The target was the putative regulatory protein JST12_15005 from Armatimonadota.

Target sequence: MSPILNVGFNNYVVTDKVVALVSSESAPMRRMVQILRKEGKVIDATQGRRTRSVLFTSGDGIVLSAISQETLAKRLTGGDNTVGESEEDEE

Starting binder, a nanobody numbered sequentially along its chain: QVQLQESGGGLVQPGGSLRLSCIASGRTSSIIYIGWFRQVPGKERTFVSGIIWGTGITYYVNSVKGRFTISRDRAKNTVYLQMNSLKPEDTAVYYCAALLRGDDDGYWGQGTQVTVSS

Computed backbone of the complex, before any changes:
């Protein structure tokens, strides 16, 4: 398992700090993101692209990625975590 | 499918306490996260506190941190929100919501009214 996870656009999170990885599509997630952003608790790794996933961390903040939770899960379990593949989900 | 039922709302004076419960039924083994949200008339539901089901790690908005405590009892499929030092601005309908593995939609309860007034 890599000690760092590529979450898009050459942004990385420390793998040991990732607690949960969920889709960003639901209304509860969108509302949570809205308020946590206002409180400075969001690391936005989307570069303005559509948010696809939310990473819960062991701190009190969250990370937003334009990469799907499925693709990020594959990277966590030993899939391709290469530098430079940092944009949207490969659909 | 998951069904959520809130309880424990009511009328209290400023400085008082309430404990909300959110009981989950149905496909509870798929729950990843349960959060509490609140809504005042004319505004959108807003996040209050959340808990990761498997690890117990918790999240709070700044305005409730130190006053509210979220917890879970996995044996009872229940999430609690202990609300202490209540203020009039905490008056709202409180909803719980759940996110499930493999489902992009969230599931909402029906809400419980909390009123903090002299």
């Amino acid at each position: 398992m890599s000690p760092i996870l590529n979450v898009g656009f050459n942004n990385y999170v420390v793998t040991d700090k990732v607690v949960a990885l969920v889709s960003s599509e639901s209304a509860p997630m969108r509302r949570m993101v809205q308020i946590l952003r206002k409180e400075g608790k969001v690391i936005d790794a989307t570069q303005g692209r559509r948010t696809r996933s939310v990473l819960f961390t062991s701190g009190d903040g969250i990370v937003l990625s334009a990469i799907s939770q499925e693709t990020l899960a594959k990277r966590l379990t030993g899939g391709d975590n290469t530098v430079g593949e940092s944009e949207e989900d490969e659909e | 499918q998951v069904q959520l039922q809130e309880s424990g709302g009511g009328l209290v004076q400023p400085g008082g306490s309430l404990r909300l419960s959110c009981i989950a039924s149905g496909r509870t083994s798929s729950i990843i996260y349960i959060g509490w949200f609140r809504q005042v008339p004319g505004k959108e539901r807003t996040f209050v506190s959340g808990i990761i089901w498997g690890t117990g790690i918790t999240y709070y908005v700044n305005s409730v941190k130190g006053r509210f405590t979220i917890s879970r009892d996995r044996a009872k499929n229940t999430v609690y929100l202990q609300m202490n030092s209540l203020k009039p601005e905490d008056t709202a309908v409180y909803y719980c919501a759940a996110l499930l593995r493999g489902d992009d939609d969230g599931y909402w309860g029906q809400g419980t009214q909390v009123t903090v007034s002299s």

All structures were computed, so every effect on binding is a prediction rather than a measurement.

## Mutant 1: positions 32 and 59

The starting binder, the initial reference, received two substitutions: isoleucine 32 to lysine in CDR1 and tyrosine 59 to tryptophan in CDR2. Ile32 had rested against target Val22, while Tyr59 touched target Met32, Phe56 and Asp60 and hydrogen-bonded to the Thr57 backbone.

With both, predicted association deteriorated sharply. No reliable bound arrangement emerged. A charge at a nonpolar contact or an oversized ring could have been responsible.

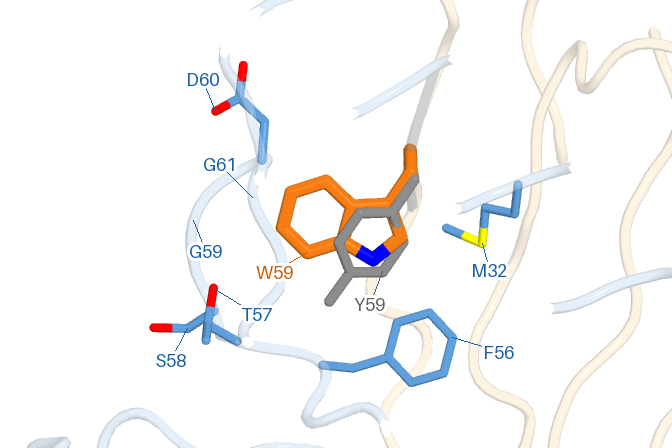
Tyrosine 59 to tryptophan, overlaid on the reference pose, with the old side chain gray, the new one orange and target residues including Met32, Phe56 and Asp60 blue. These views use one predicted model apiece and draw its polar contacts as dashes; the text follows the consensus of the predictions, so the two can differ.

## Mutant 2: position 106

The substitution was glycine 106 to lysine in CDR3, where glycine had grazed target Ser26 and Pro28.

In this mutant, the binder's predicted hold was far weaker. Its placement was uncertain, but the site may have lacked room for a long, charged side chain.

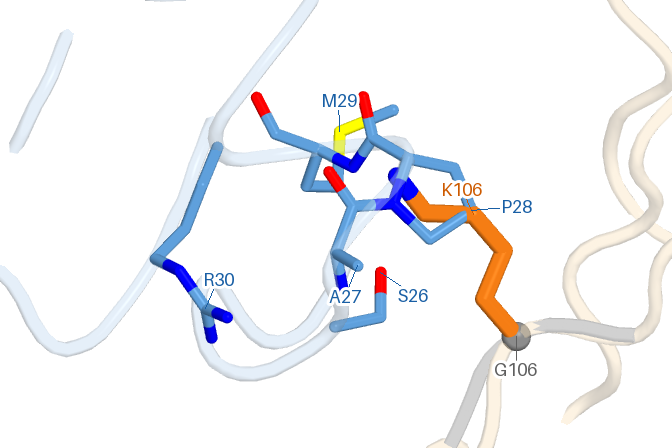
Glycine 106 to lysine, overlaid on the reference pose near target Ser26, Ala27 and Pro28.

## Mutant 3: positions 57 and 99

Isoleucine 57 to valine in CDR2 accompanied leucine 99 to alanine in CDR3. Ile57 had contacted target Val19 and Ser58, and Leu99 the target's helical Pro28 and Met29.

Introducing the pair raised predicted affinity, and this mutant became the reference. Val57 kept only target Val19, and Ala99 brushed target Val22 and Met29. Binder Asp104 gained contact with target Glu25, while Tyr59 lost target Met32. Smaller side chains may have eased the fit, though neither substitution could be credited alone.

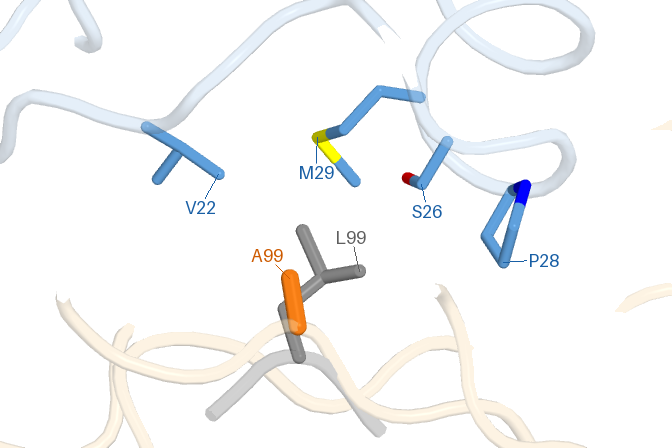
Leucine 99 to alanine beside target Val22, Pro28 and Met29.

## Mutant 4: positions 57 and 59

Valine 57 to tyrosine was paired with tyrosine 59 to phenylalanine. Val57 had touched target Val19, and Tyr59 target Phe56, Asp60 and the Thr57 backbone.

This binder was predicted to stick far worse than the reference. Tyr57 added target Phe56 and hydrogen bonds to the Thr57 and Gly59 backbones. Phe59 met target Met32 and Phe56 but lacked the hydrogen-bonding hydroxyl. Binder Ile32 and Tyr33 lost target Val22 and Phe56, respectively, suggesting that the new contacts came at CDR1's expense.

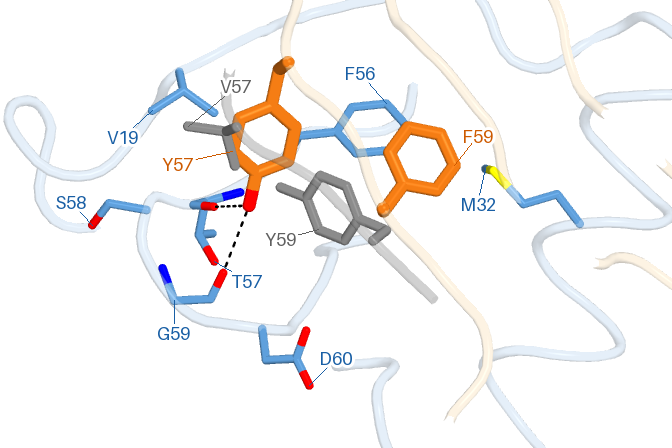
Valine 57 to tyrosine and tyrosine 59 to phenylalanine near target Val19, Met32, Phe56 and Thr57.

## Mutant 5: position 57

Valine 57 to phenylalanine, made alone, altered the binder's contact with target Val19.

After this substitution, the binder showed a large loss of computed affinity. It could not be placed confidently, and an aromatic ring was probably too bulky here.

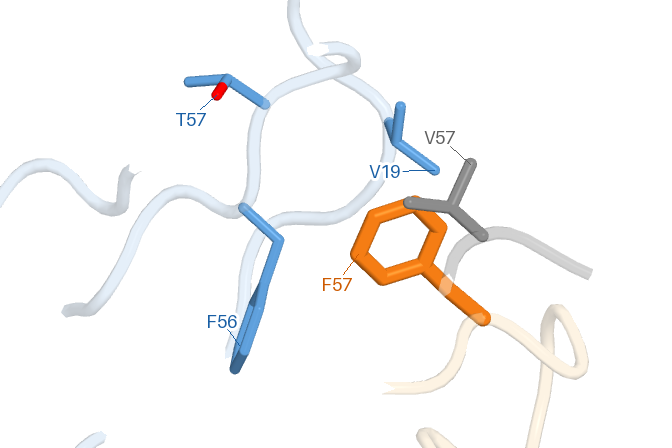
Valine 57 to phenylalanine beside target Val19, Phe56 and Thr57.

## Mutant 6: positions 33 and 106

Tyrosine 33 to glutamate in CDR1 came with glycine 106 to serine. Tyr33 had lain against target Met29, Met32 and Phe56, while Gly106 skimmed target Ser26 and Pro28.

When these were modeled, the complex was greatly destabilized. No dependable structure resulted. A carboxylate would plausibly suit that hydrophobic patch poorly, although the serine may have contributed.

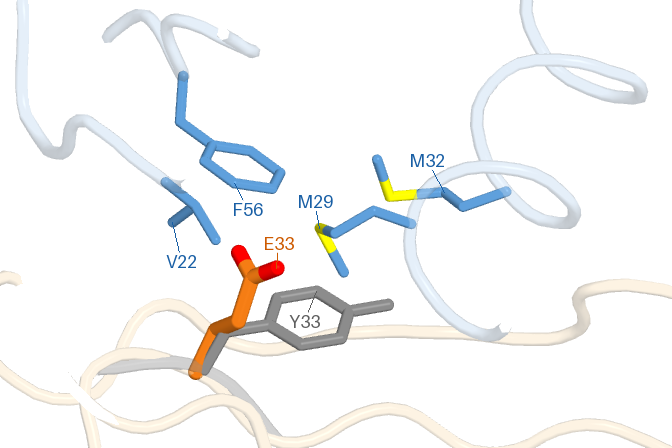
Tyrosine 33 to glutamate, overlaid on the reference pose near target Met29, Met32 and Phe56.

## Mutant 7: position 99

Alanine 99 to tyrosine replaced a residue in light contact with target Val22 and Met29.

With tyrosine, modeled association deteriorated markedly. The new contacts were uncertain, but the ring likely crowded the nearby target helix.

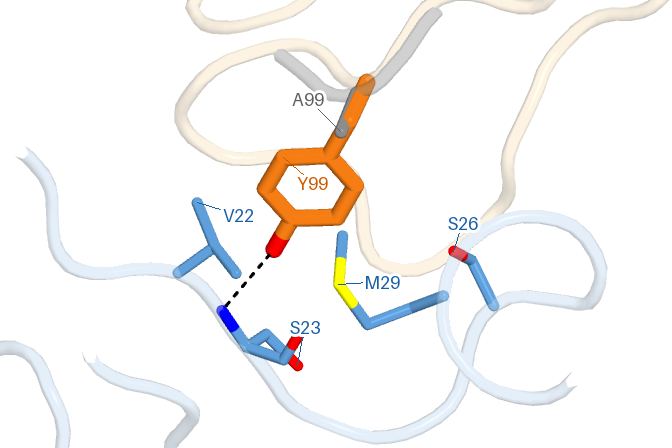
Alanine 99 to tyrosine near target Val22, Ser26 and Met29.

## Mutant 8: position 33

Tyrosine 33 to phenylalanine removed the hydroxyl from the ring lying against target Met29, Met32 and Phe56.

This mutant's predicted hold was far stronger, and it became the reference. Phe33 kept the same partners, and binder Lys65 no longer sat near the like-charged target Lys41. The likeliest explanation was that phenylalanine preserved the packing without the cost of stripping water from a hydroxyl.

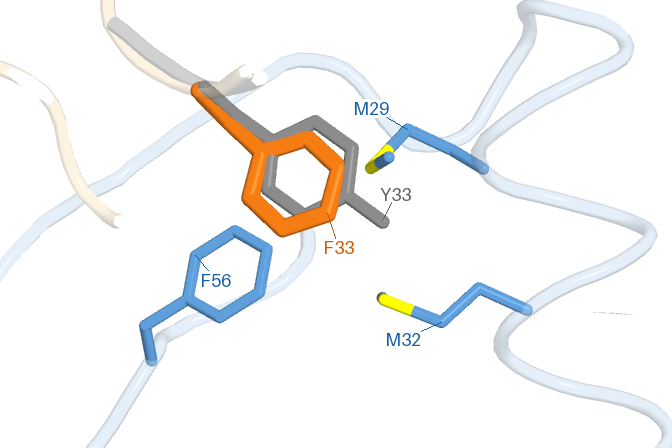
Tyrosine 33 to phenylalanine against target Met29, Met32 and Phe56.

## Mutant 9: position 33

Phenylalanine 33 to leucine put a branched side chain where the ring had met target Met29, Met32 and Phe56.

Introducing leucine greatly lowered predicted affinity. Leu33 reached only target Phe56, although binder Tyr59 regained target Met32. Hydrophobicity alone apparently did not replace the ring's reach to the methionines.

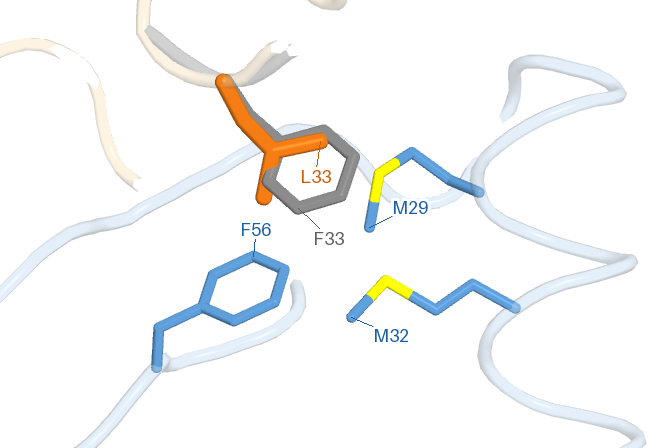
Phenylalanine 33 to leucine with target Met29, Met32 and Phe56.

## Mutant 10: positions 55 and 103

Threonine 55 to isoleucine in CDR2 joined aspartate 103 to glycine in CDR3. The old residues had only grazed target Val19 and Ser23, respectively.

The binder bearing both was expected to stick far worse than the reference. Ile55 settled against target Val19, and Gly103 still brushed target Ser23, but binder Asp104 lost target Glu25 and its hydrogen bonds to Ser23 and Ser26. Glycine may have loosened CDR3, or isoleucine may have crowded CDR2.

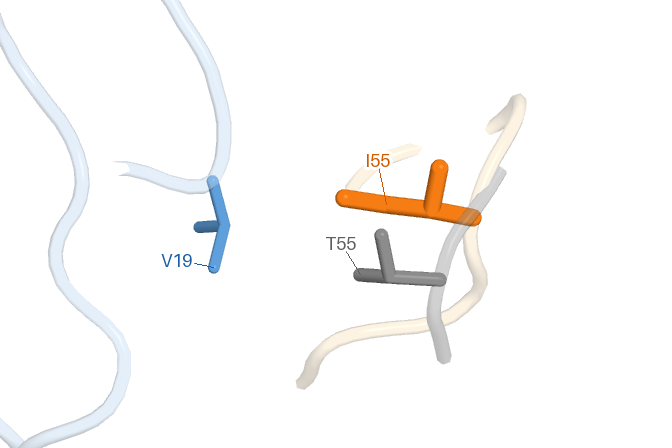
Threonine 55 to isoleucine beside target Val19.

## Mutant 11: positions 59 and 104

Tyrosine 59 to glycine accompanied aspartate 104 to asparagine in CDR3. Tyr59 had engaged target Phe56, Thr57 and Asp60. Asp104 had hydrogen-bonded to target Ser23 and Ser26 while touching the like-charged Glu25.

After these substitutions, predicted affinity fell far below that of the reference. No trustworthy pose was found. Losing the tyrosine side chain probably outweighed any relief of charge repulsion, though the effects were not separated.

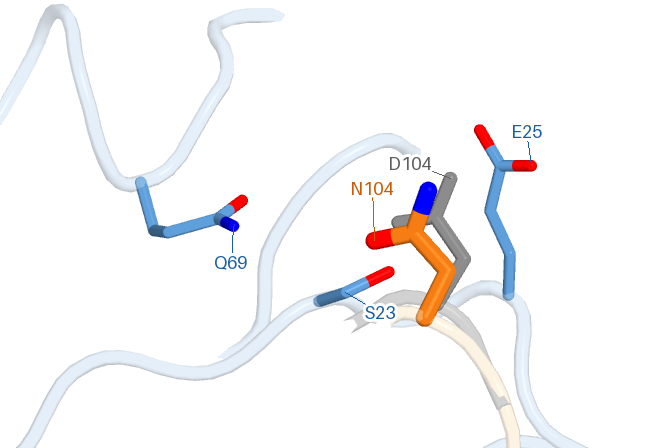
Aspartate 104 to asparagine, overlaid on the reference pose near target Ser23, Glu25 and Gln69.

## Mutant 12: positions 33 and 104

Phenylalanine 33 to glutamate was combined with aspartate 104 to serine. Phe33 had contacted target Met29, Met32 and Phe56, and Asp104 target Ser23, Glu25 and Ser26.

When the pair was modeled, the complex was destabilized. Ser104 preserved the hydrogen bonds, whereas Glu33 retained only target Phe56, and binder Tyr59 traded target Asp60 for Ile62. Lost methionine packing was a likely cause, but the contacts did not explain why the setback was milder than with Leu33.

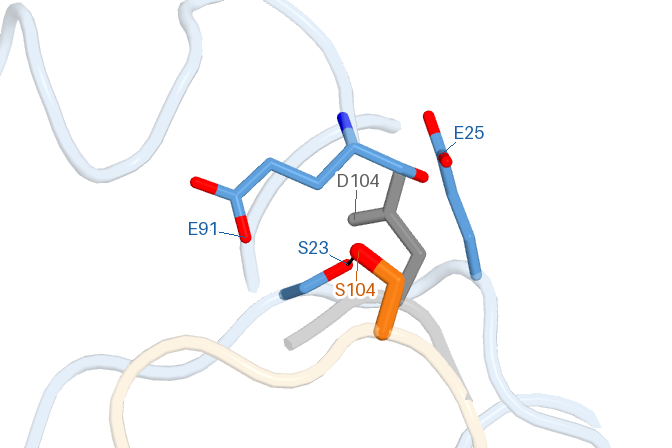
Aspartate 104 to serine near target Ser23 and Glu25.

## Mutant 13: positions 57 and 100

Valine 57 to asparagine came with leucine 100 to threonine in CDR3. Val57 had touched target Val19, while Leu100 had no lasting target contact.

With both, predicted association improved, making this mutant the reference. Asn57 still met target Val19, and Thr100 remained unengaged. Binder Asp103 gained a hydrogen bond to target Gln69, and framework Trp108 reached target Arg31, while binder Asp104 lost target Ser23, Glu25 and Ser26. CDR3 may have settled more favorably, through either substitution or both.

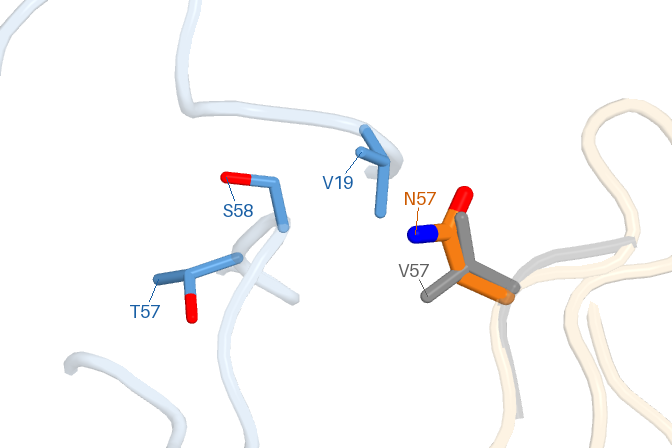
Valine 57 to asparagine beside target Val19, Thr57 and Ser58.

## Mutant 14: positions 59 and 102

Tyrosine 59 to glutamate joined glycine 102 to asparagine in CDR3. Tyr59 had engaged target Phe56, Thr57 and Asp60, and Gly102 had brushed target Ser23 and Gln69.

This mutant's computed hold was much weaker. Glu59 lost the tyrosine's contacts and sat near target Asp60, probably repelling it. Asn102 found no steady partner, and binder Asp103 and Trp108 lost target Gln69 and Ala27, respectively, so a disturbed CDR3 may have added to the cost.

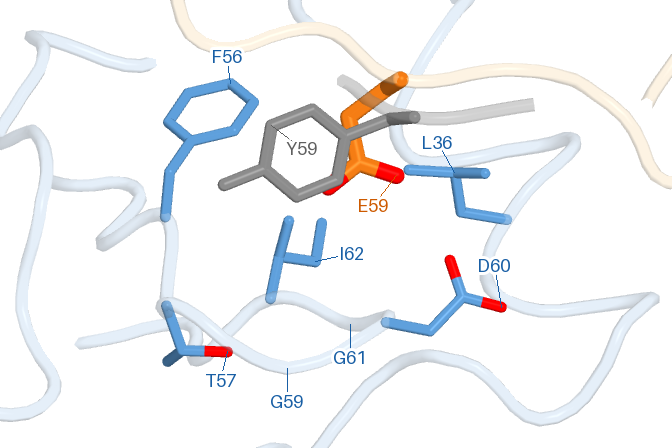
Tyrosine 59 to glutamate near target Phe56, Thr57 and Asp60.

## Mutant 15: position 102

Glycine 102 to threonine added a side chain where the binder had skimmed target Ser23 and Gln69.

Introducing threonine kept predicted affinity about the same, and the reference was retained. Thr102 made no lasting contact. Binder Asp103 switched its hydrogen bond from target Gln69 to Ser23 and approached Glu25, apparently an even trade.

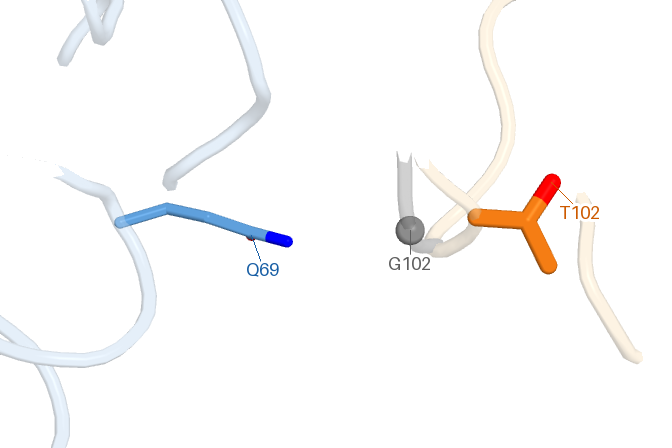
Glycine 102 to threonine near target Gln69.

## Mutant 16: positions 32 and 106

Isoleucine 32 to tyrosine was paired with glycine 106 to aspartate. Ile32 had rested on target Val22, and Gly106 had grazed target Ser26 and Pro28.

This binder was predicted to stick far worse than the reference. Tyr32 kept target Val22 and hydrogen-bonded to the Ser23 backbone, while Asp106 met target Ala27 and bonded to its backbone. However, binder Asp103 lost target Gln69, and binder Asp104 approached target Glu25. Repulsion or loop strain may have outweighed the new bonds.

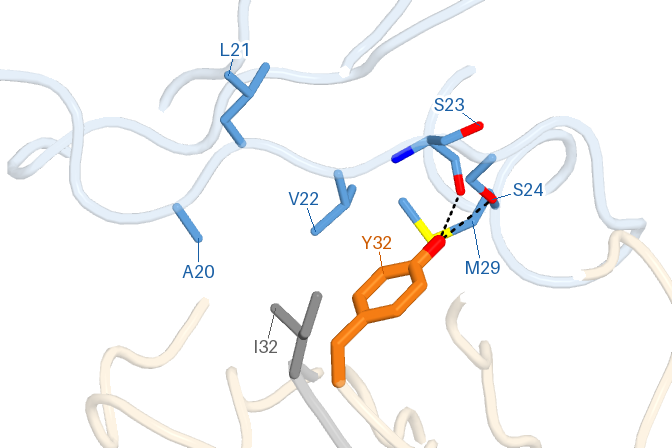
Isoleucine 32 to tyrosine near target Val22, Ser23 and Met29.

## What the predictions favored

The best design was mutant 13, predicted to bind far better than the start. It carried tyrosine 33 to phenylalanine, isoleucine 57 to asparagine, leucine 99 to alanine and leucine 100 to threonine.

Its sequence: QVQLQESGGGLVQPGGSLRLSCIASGRTSSIIFIGWFRQVPGKERTFVSGIIWGTGNTYYVNSVKGRFTISRDRAKNTVYLQMNSLKPEDTAVYYCAAATRGDDDGYWGQGTQVTVSS

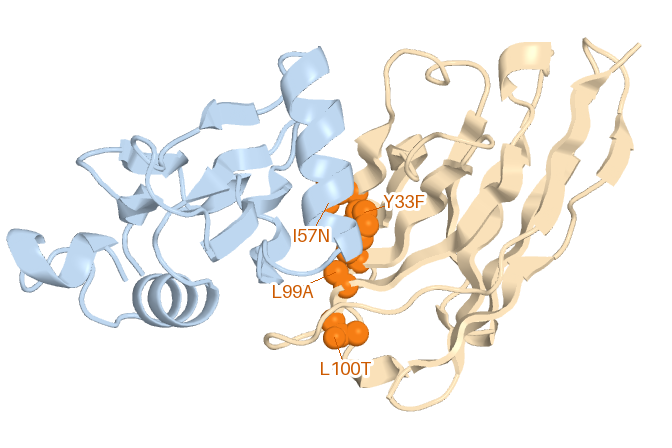
The final complex, with the target pale blue, the binder pale orange and side chains differing from the start as orange spheres.

The predictions most clearly favored phenylalanine at binder position 33, spanning target Met29, Met32 and Phe56. Paired substitutions also supported keeping Tyr59, with its ring on target Phe56 and its hydrogen bond to the Thr57 backbone, and Ile32 against target Val22.

The framework, never varied, supplied much of the remaining interface. Binder Phe37, Phe47, Val61 and Trp108 covered the target's helical stretch from Ala27 to Glu39. Binder Glu44 formed a salt bridge with target Arg31, and binder Asn62 hydrogen-bonded to target Glu39 and Lys41.

Around these contacts, the predictions favored compact binder residues: valine or asparagine at 57, alanine at 99 and glycine at 106. They disfavored aromatic rings at 57 or 99, leucine at 33 and lysine at 106 and, on the weaker evidence of paired substitutions, charges at 32, 33 or 59.